Target, a SnoaL-like domain-containing protein: MTELRKTVEEFWAAAEARDWEAFAGTLAEDVAYEAPLSRERVRGREAYVRFNREFPGDWHVRVERIVAEDGQAVSWIRFTLGDEVNVGISFFTGDGSGRITAVTDFWPDPYEPPANRAHLTERF

Starting nanobody, numbered sequentially along its chain: EVQLVESGGGLVQPGRSLTLSCAASGFPVSKYLMGWYRQAPGKQRELVAAIGSKSTFYADSVKGRFTISRDNAKNSIYLQMNSLRPEDTALYYCAAIRRHRPPDYWGQGTQVTVSS

All structures and changes in binding here are predictions, not measurements.

Problem. Binder H100, in CDR3, rests against target F79 and W107, and its backbone hydrogen-bonds to target E84. How does H100→T compare with the starting design?

Solution. It ranks far worse, and the model cannot place it reliably on the target. Threonine is probably a poor substitute for a flat ring lying against two aromatic side chains.

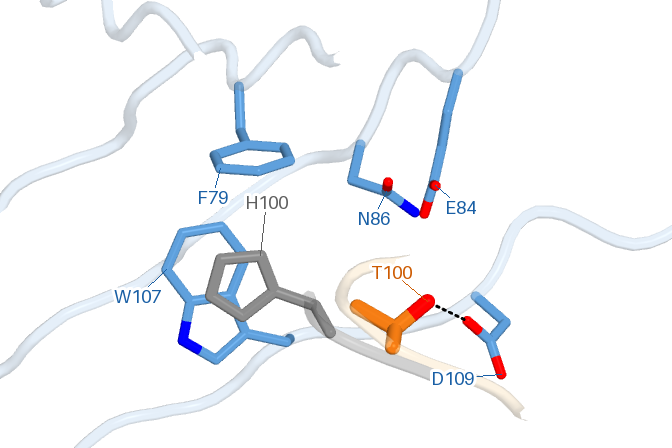
H100→T near target F79, E84 and W107, with the old side chain gray, the new one orange and target residues blue. The close-ups each come from a single predicted structure, whose polar contacts are dashed; the discussion ignores those that don't recur across predictions.

Problem. A50, in the binder's CDR2, only grazes target P56. What does A50→L do?

Solution. Predicted affinity falls sharply, and no convincing complex emerges. The space beside target P56 may be too tight for leucine.

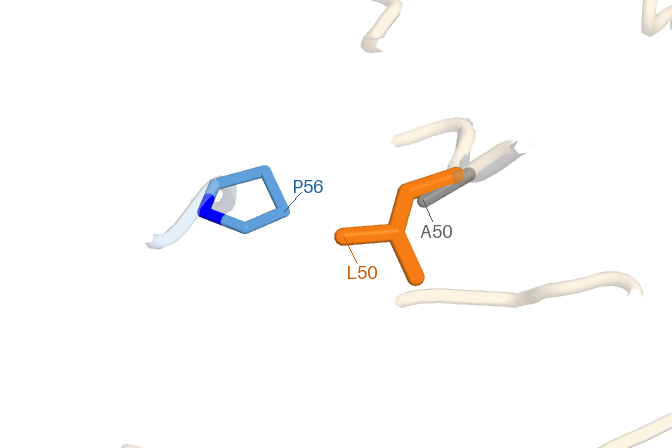
A50→L beside target P56, with the mutant laid onto the starting design's pose.

Problem. I97, in CDR3, leans on target F55. How does the shorter side chain of I97→V fare?

Solution. This mutant ranks better and becomes the current lead. V97 still meets target F55, and binder H100 gains contact with target N86. Removing a methyl group may let the loop settle more snugly.

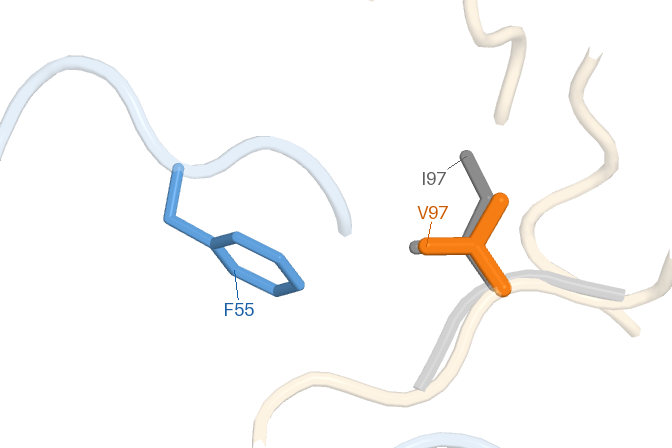
I97→V beside target F55.

Problem. Binder S55, in CDR2, hydrogen-bonds to the backbone of target G57. What follows from S55→R?

Solution. The ranking hardly moves, so the current lead stays. Arginine bonds instead to the backbone of target R53 and F55 and touches target P56. Binder D60 loses its salt bridge to target R50, and H100 its contact with target N86, so gains and losses plausibly cancel.

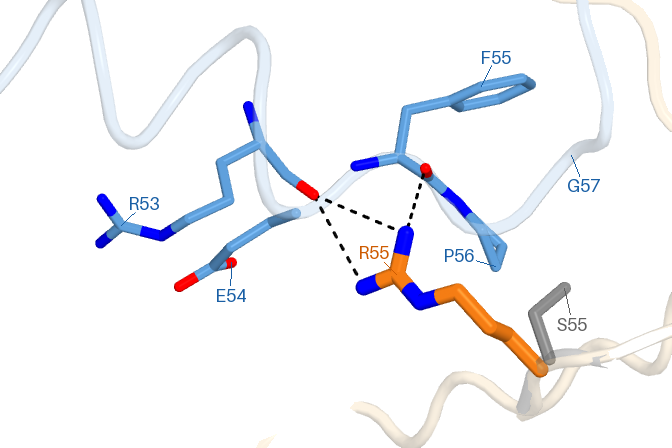
S55→R along target residues R53 to G57.

Problem. L33, in CDR1, nestles against target F55, P56, G57 and L81. R99, in CDR3, lies along target F55 and F79 and hydrogen-bonds to target N52 and, through its backbone, E84. What happens with L33→I plus R99→L?

Solution. The pair scores far below the current lead, with no dependable binding geometry. Isoleucine branches closer to the backbone, and leucine lacks arginine's polar tip; either mutation could be responsible.

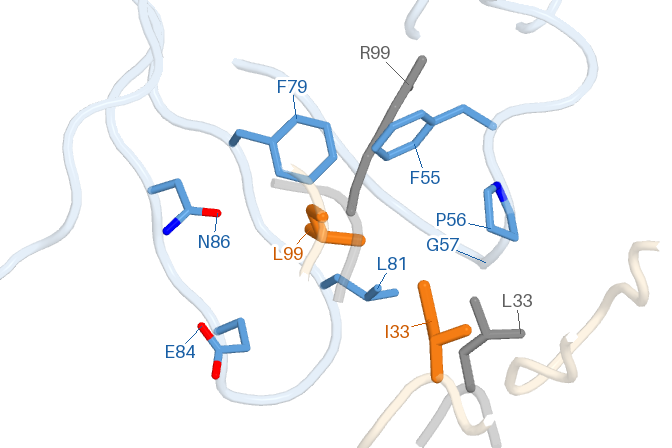
L33→I and R99→L among target F55, P56, F79 and L81.

Problem. Binder L33 and R99 both touch target F55. How do L33→K and R99→Y fare together?

Solution. By the model, binding is far less likely, and the mutant's placement is uncertain. Lysine may bring charge into a nonpolar patch, while rigid tyrosine may not follow arginine's path. Their effects cannot be separated.

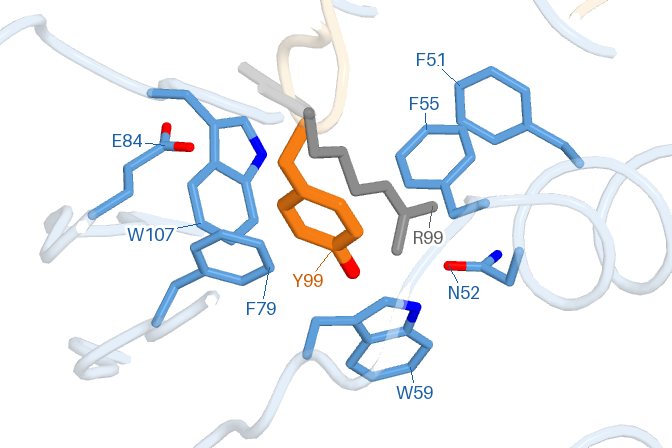
R99→Y near target N52, F55 and F79.

Problem. Binder L33 touches target F55, P56, G57 and L81, while binder S55 bonds to the same glycine's backbone. What comes of L33→F with S55→R?

Solution. The mutant ranks far worse and yields no trustworthy complex. Since S55→R alone made little difference, suspicion falls on L33→F, whose ring may crowd the site.

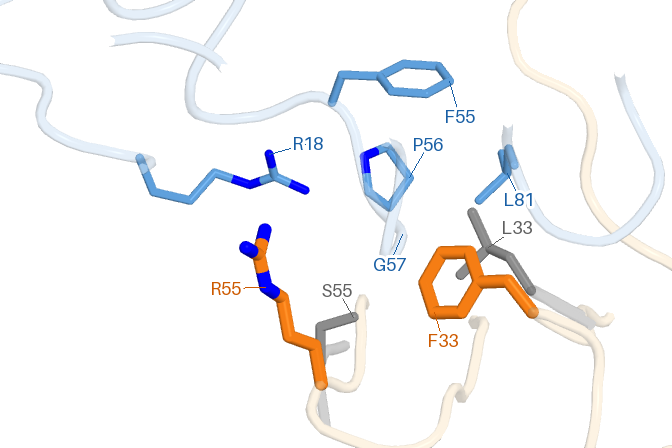
L33→F and S55→R around target F55, P56, G57 and L81.

Problem. Y32, in CDR1, touches and hydrogen-bonds to target D83. R98, in CDR3, contacts target E84 and forms a salt bridge with it. How does Y32→H with R98→Q compare?

Solution. Predicted affinity rises, and both mutations enter the current lead. H32 keeps the hydrogen bond, and Q98 touches target E84 without the salt bridge. Binder R101 gains contact with target P110, while H100 loses target N86. The smaller polar residues may fit this acidic edge better, though neither can be credited alone.

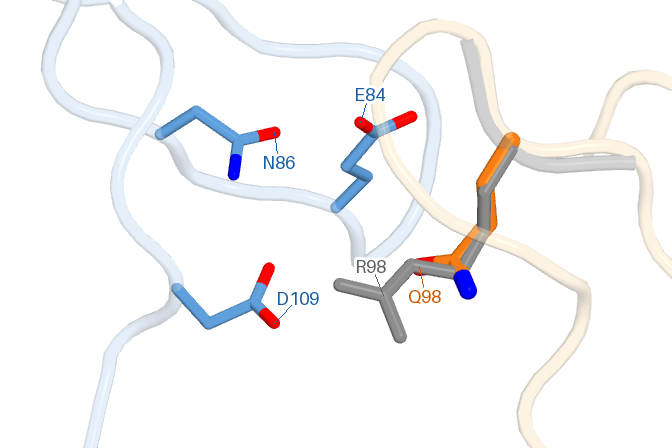
R98→Q near target E84, N86 and D109.

Problem. Binder S55 bonds to the backbone of target G57, and Q98 rests on target E84. What is the effect of S55→Y plus Q98→H?

Solution. Together they rank worse. Y55 meets target P56 without serine's hydrogen bond, while H98 keeps target E84 and bonds to target D83. Binder L33 loses target F55 and R101 loses target P110, which may outweigh the gains.

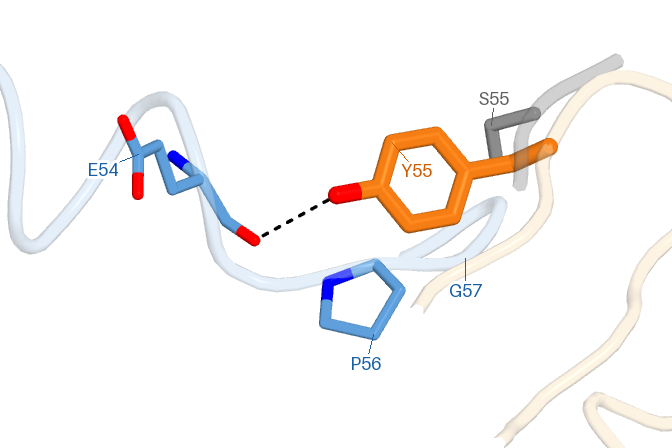
S55→Y near target E54, P56 and G57.

Problem. What does S55→Y do alone, replacing the serine that bonds to target G57?

Solution. It scores far below the current lead. Tyrosine touches target G57 without bonding to it, and binder L33 again loses target F55. Unlike arginine, it offers no replacement backbone bond, and its bulk may disturb nearby packing. By comparison, Q98→H seems to have softened the damage.

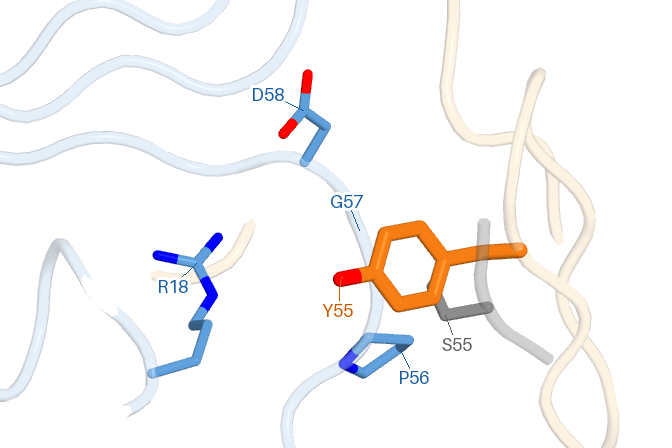
S55→Y beside target P56, G57 and D58.

Problem. Binder H100 sits against target F79 and W107, with a backbone bond to target E84. How does H100→P fare?

Solution. Predicted affinity drops steeply, and the model finds no reliable docking. Proline has neither an aromatic ring nor a backbone NH, and it may also distort CDR3.

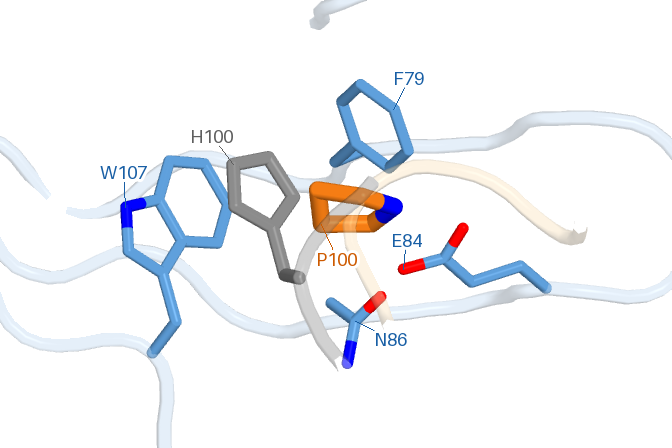
H100→P near target F79, E84 and W107, with the mutant laid onto the current lead's pose.

Problem. Binder L33 contacts target F55, P56, G57 and L81. R101, in CDR3, hydrogen-bonds to target N86 and touches target P110. What results from L33→I with R101→K?

Solution. This mutant ranks far worse. I33 retains only target G57 and L81. K101 trades arginine's contacts for a salt bridge to target D109, and binder H100 gains a hydrogen bond to target W107. Lost nonpolar packing is a plausible cause, but the lysine may contribute.

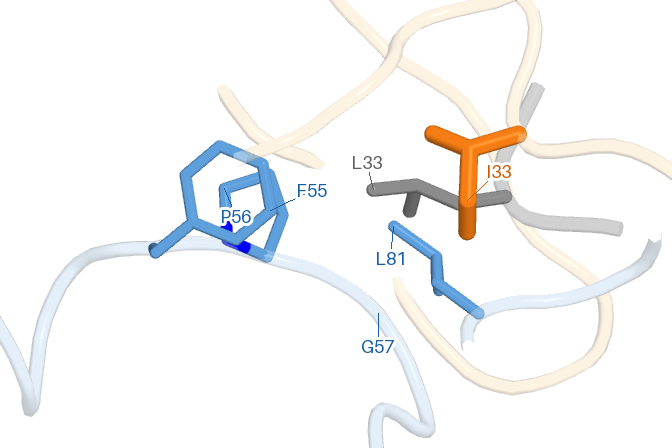
L33→I among target F55, P56, G57 and L81.

Problem. Binder H100 presents a ring to target F79 and W107. What happens with the aliphatic side chain of H100→I?

Solution. The model finds binding less likely. I100 keeps those partners and the backbone bond, and adds packing against target E84 and N86. Binder R101 swaps target P110 for bonds to target D109 and the W107 backbone, while binder S55 loses its bond to target G57. A branched side chain may fit less well than a ring, despite touching more residues.

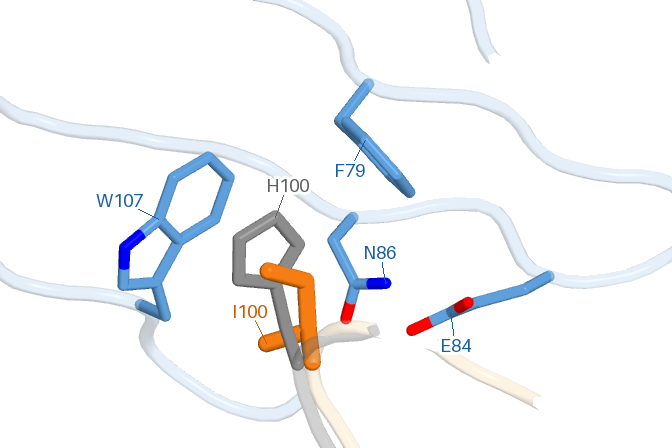
H100→I among target F79, E84, N86 and W107.

Problem. Binder G52, in CDR2, has no consistent contact with the target. What does G52→Q do?

Solution. It scores above the current lead and takes its place. Q52 lies against target G57 and D58 and hydrogen-bonds to the latter's backbone. Glutamine seems to fill unused space without displacing other contacts.

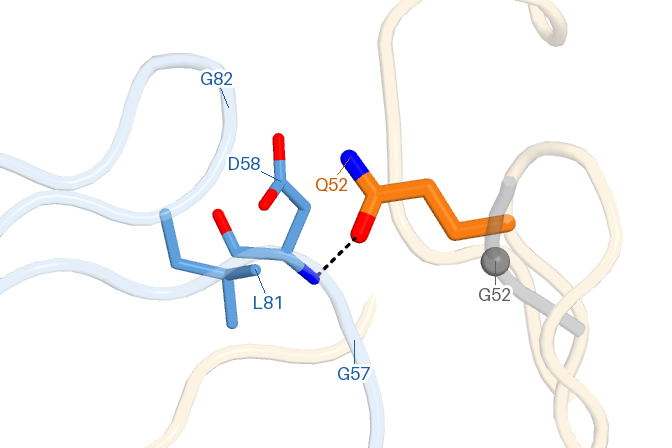
G52→Q near target G57, D58 and L81.

Problem. Binder F57, in CDR2, rests on target P56. Binder R99 touches target F55 and F79 and bonds to target N52 and E84. How does F57→Y with R99→M fare?

Solution. Predicted affinity falls a long way. Y57 keeps target P56. M99 adds target P56 and L81 but loses the bond to target N52, and binder L33 loses target F55. That missing polar bond may matter, although tyrosine's role is unresolved.

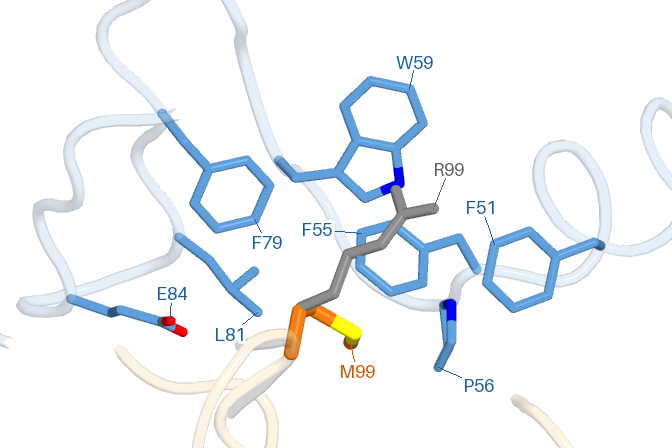
R99→M among target F55, P56, F79 and L81.

Problem. H100→W enlarges the binder ring that faces target F79 and W107. How does it compare?

Solution. It ranks about level, and the current lead keeps histidine. W100 preserves both contacts and the backbone bond to target E84, and also reaches target N86. With threonine, proline and isoleucine all ranking lower, a flat aromatic shape appears to be what counts.

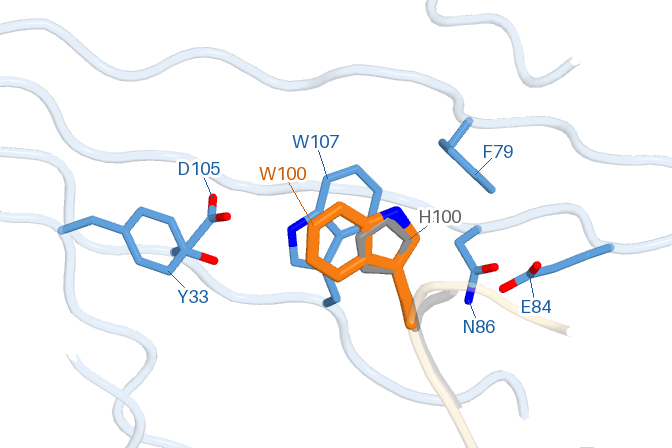
H100→W near target F79, N86 and W107.

Problem. Binder L33 touches target F55, P56, G57 and L81, while binder R99 reaches past target F55 and F79 to bond with N52. What follows from L33→V plus R99→K?

Solution. The pair ranks far worse. V33 holds only target P56 and L81. K99 keeps arginine's packing and backbone bond but misses target N52. Preserving hydrophobicity and charge is apparently not enough, though either mutation could dominate.

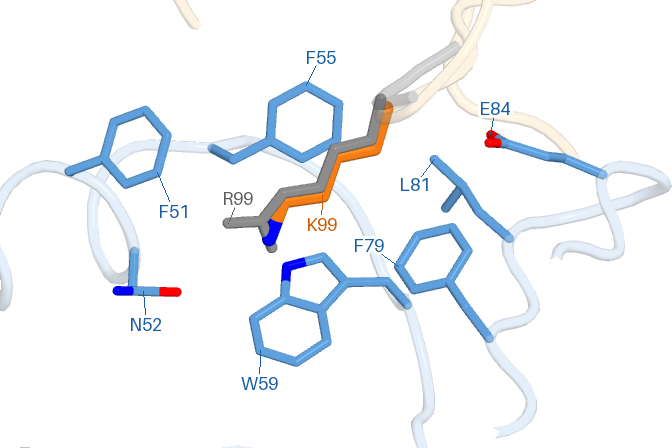
R99→K near target N52, F55, F79 and E84.

The best design overall carries Y32→H, G52→Q, I97→V and R98→Q. It ranks far better than the start, and its interface is predicted with moderate confidence.

Its sequence is: EVQLVESGGGLVQPGRSLTLSCAASGFPVSKHLMGWYRQAPGKQRELVAAIQSKSTFYADSVKGRFTISRDNAKNSIYLQMNSLRPEDTALYYCAAVQRHRPPDYWGQGTQVTVSS

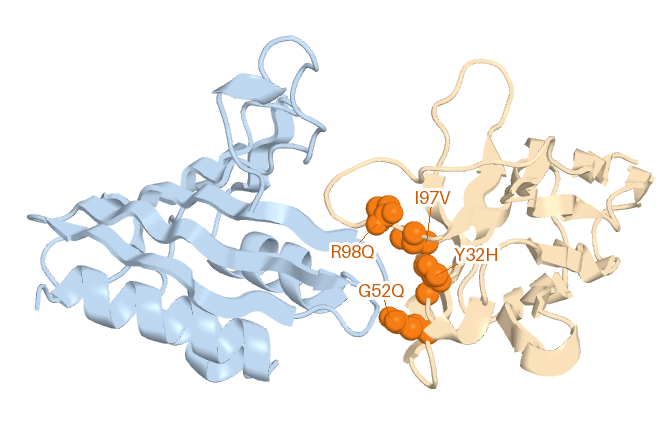
The final complex, with the target pale blue, the binder pale orange and side chains that differ from the start as orange spheres.

The predictions favor a binder that covers target F55, P56, F79, L81 and W107 with closely fitting side chains: leucine at 33, phenylalanine at 57, an aromatic ring at 100, and an arginine at 99 that also bonds to target N52. The backbones of binder residues 99 and 100 hold target E84. Binder L33, F57 and R99 were changed only in double mutants, so their individual importance is inferred.

Around this core, the model prefers valine at 97, glutamine at 52 to reach the backbone of target D58, and the pair H32 and Q98 facing target D83 and E84. Binder D60, in the framework, adds a salt bridge to target R50, and binder R101 touches target D109. The predictions argue against bulk at 50, tyrosine in place of a backbone-bonding residue at 55, and non-aromatic residues at 100.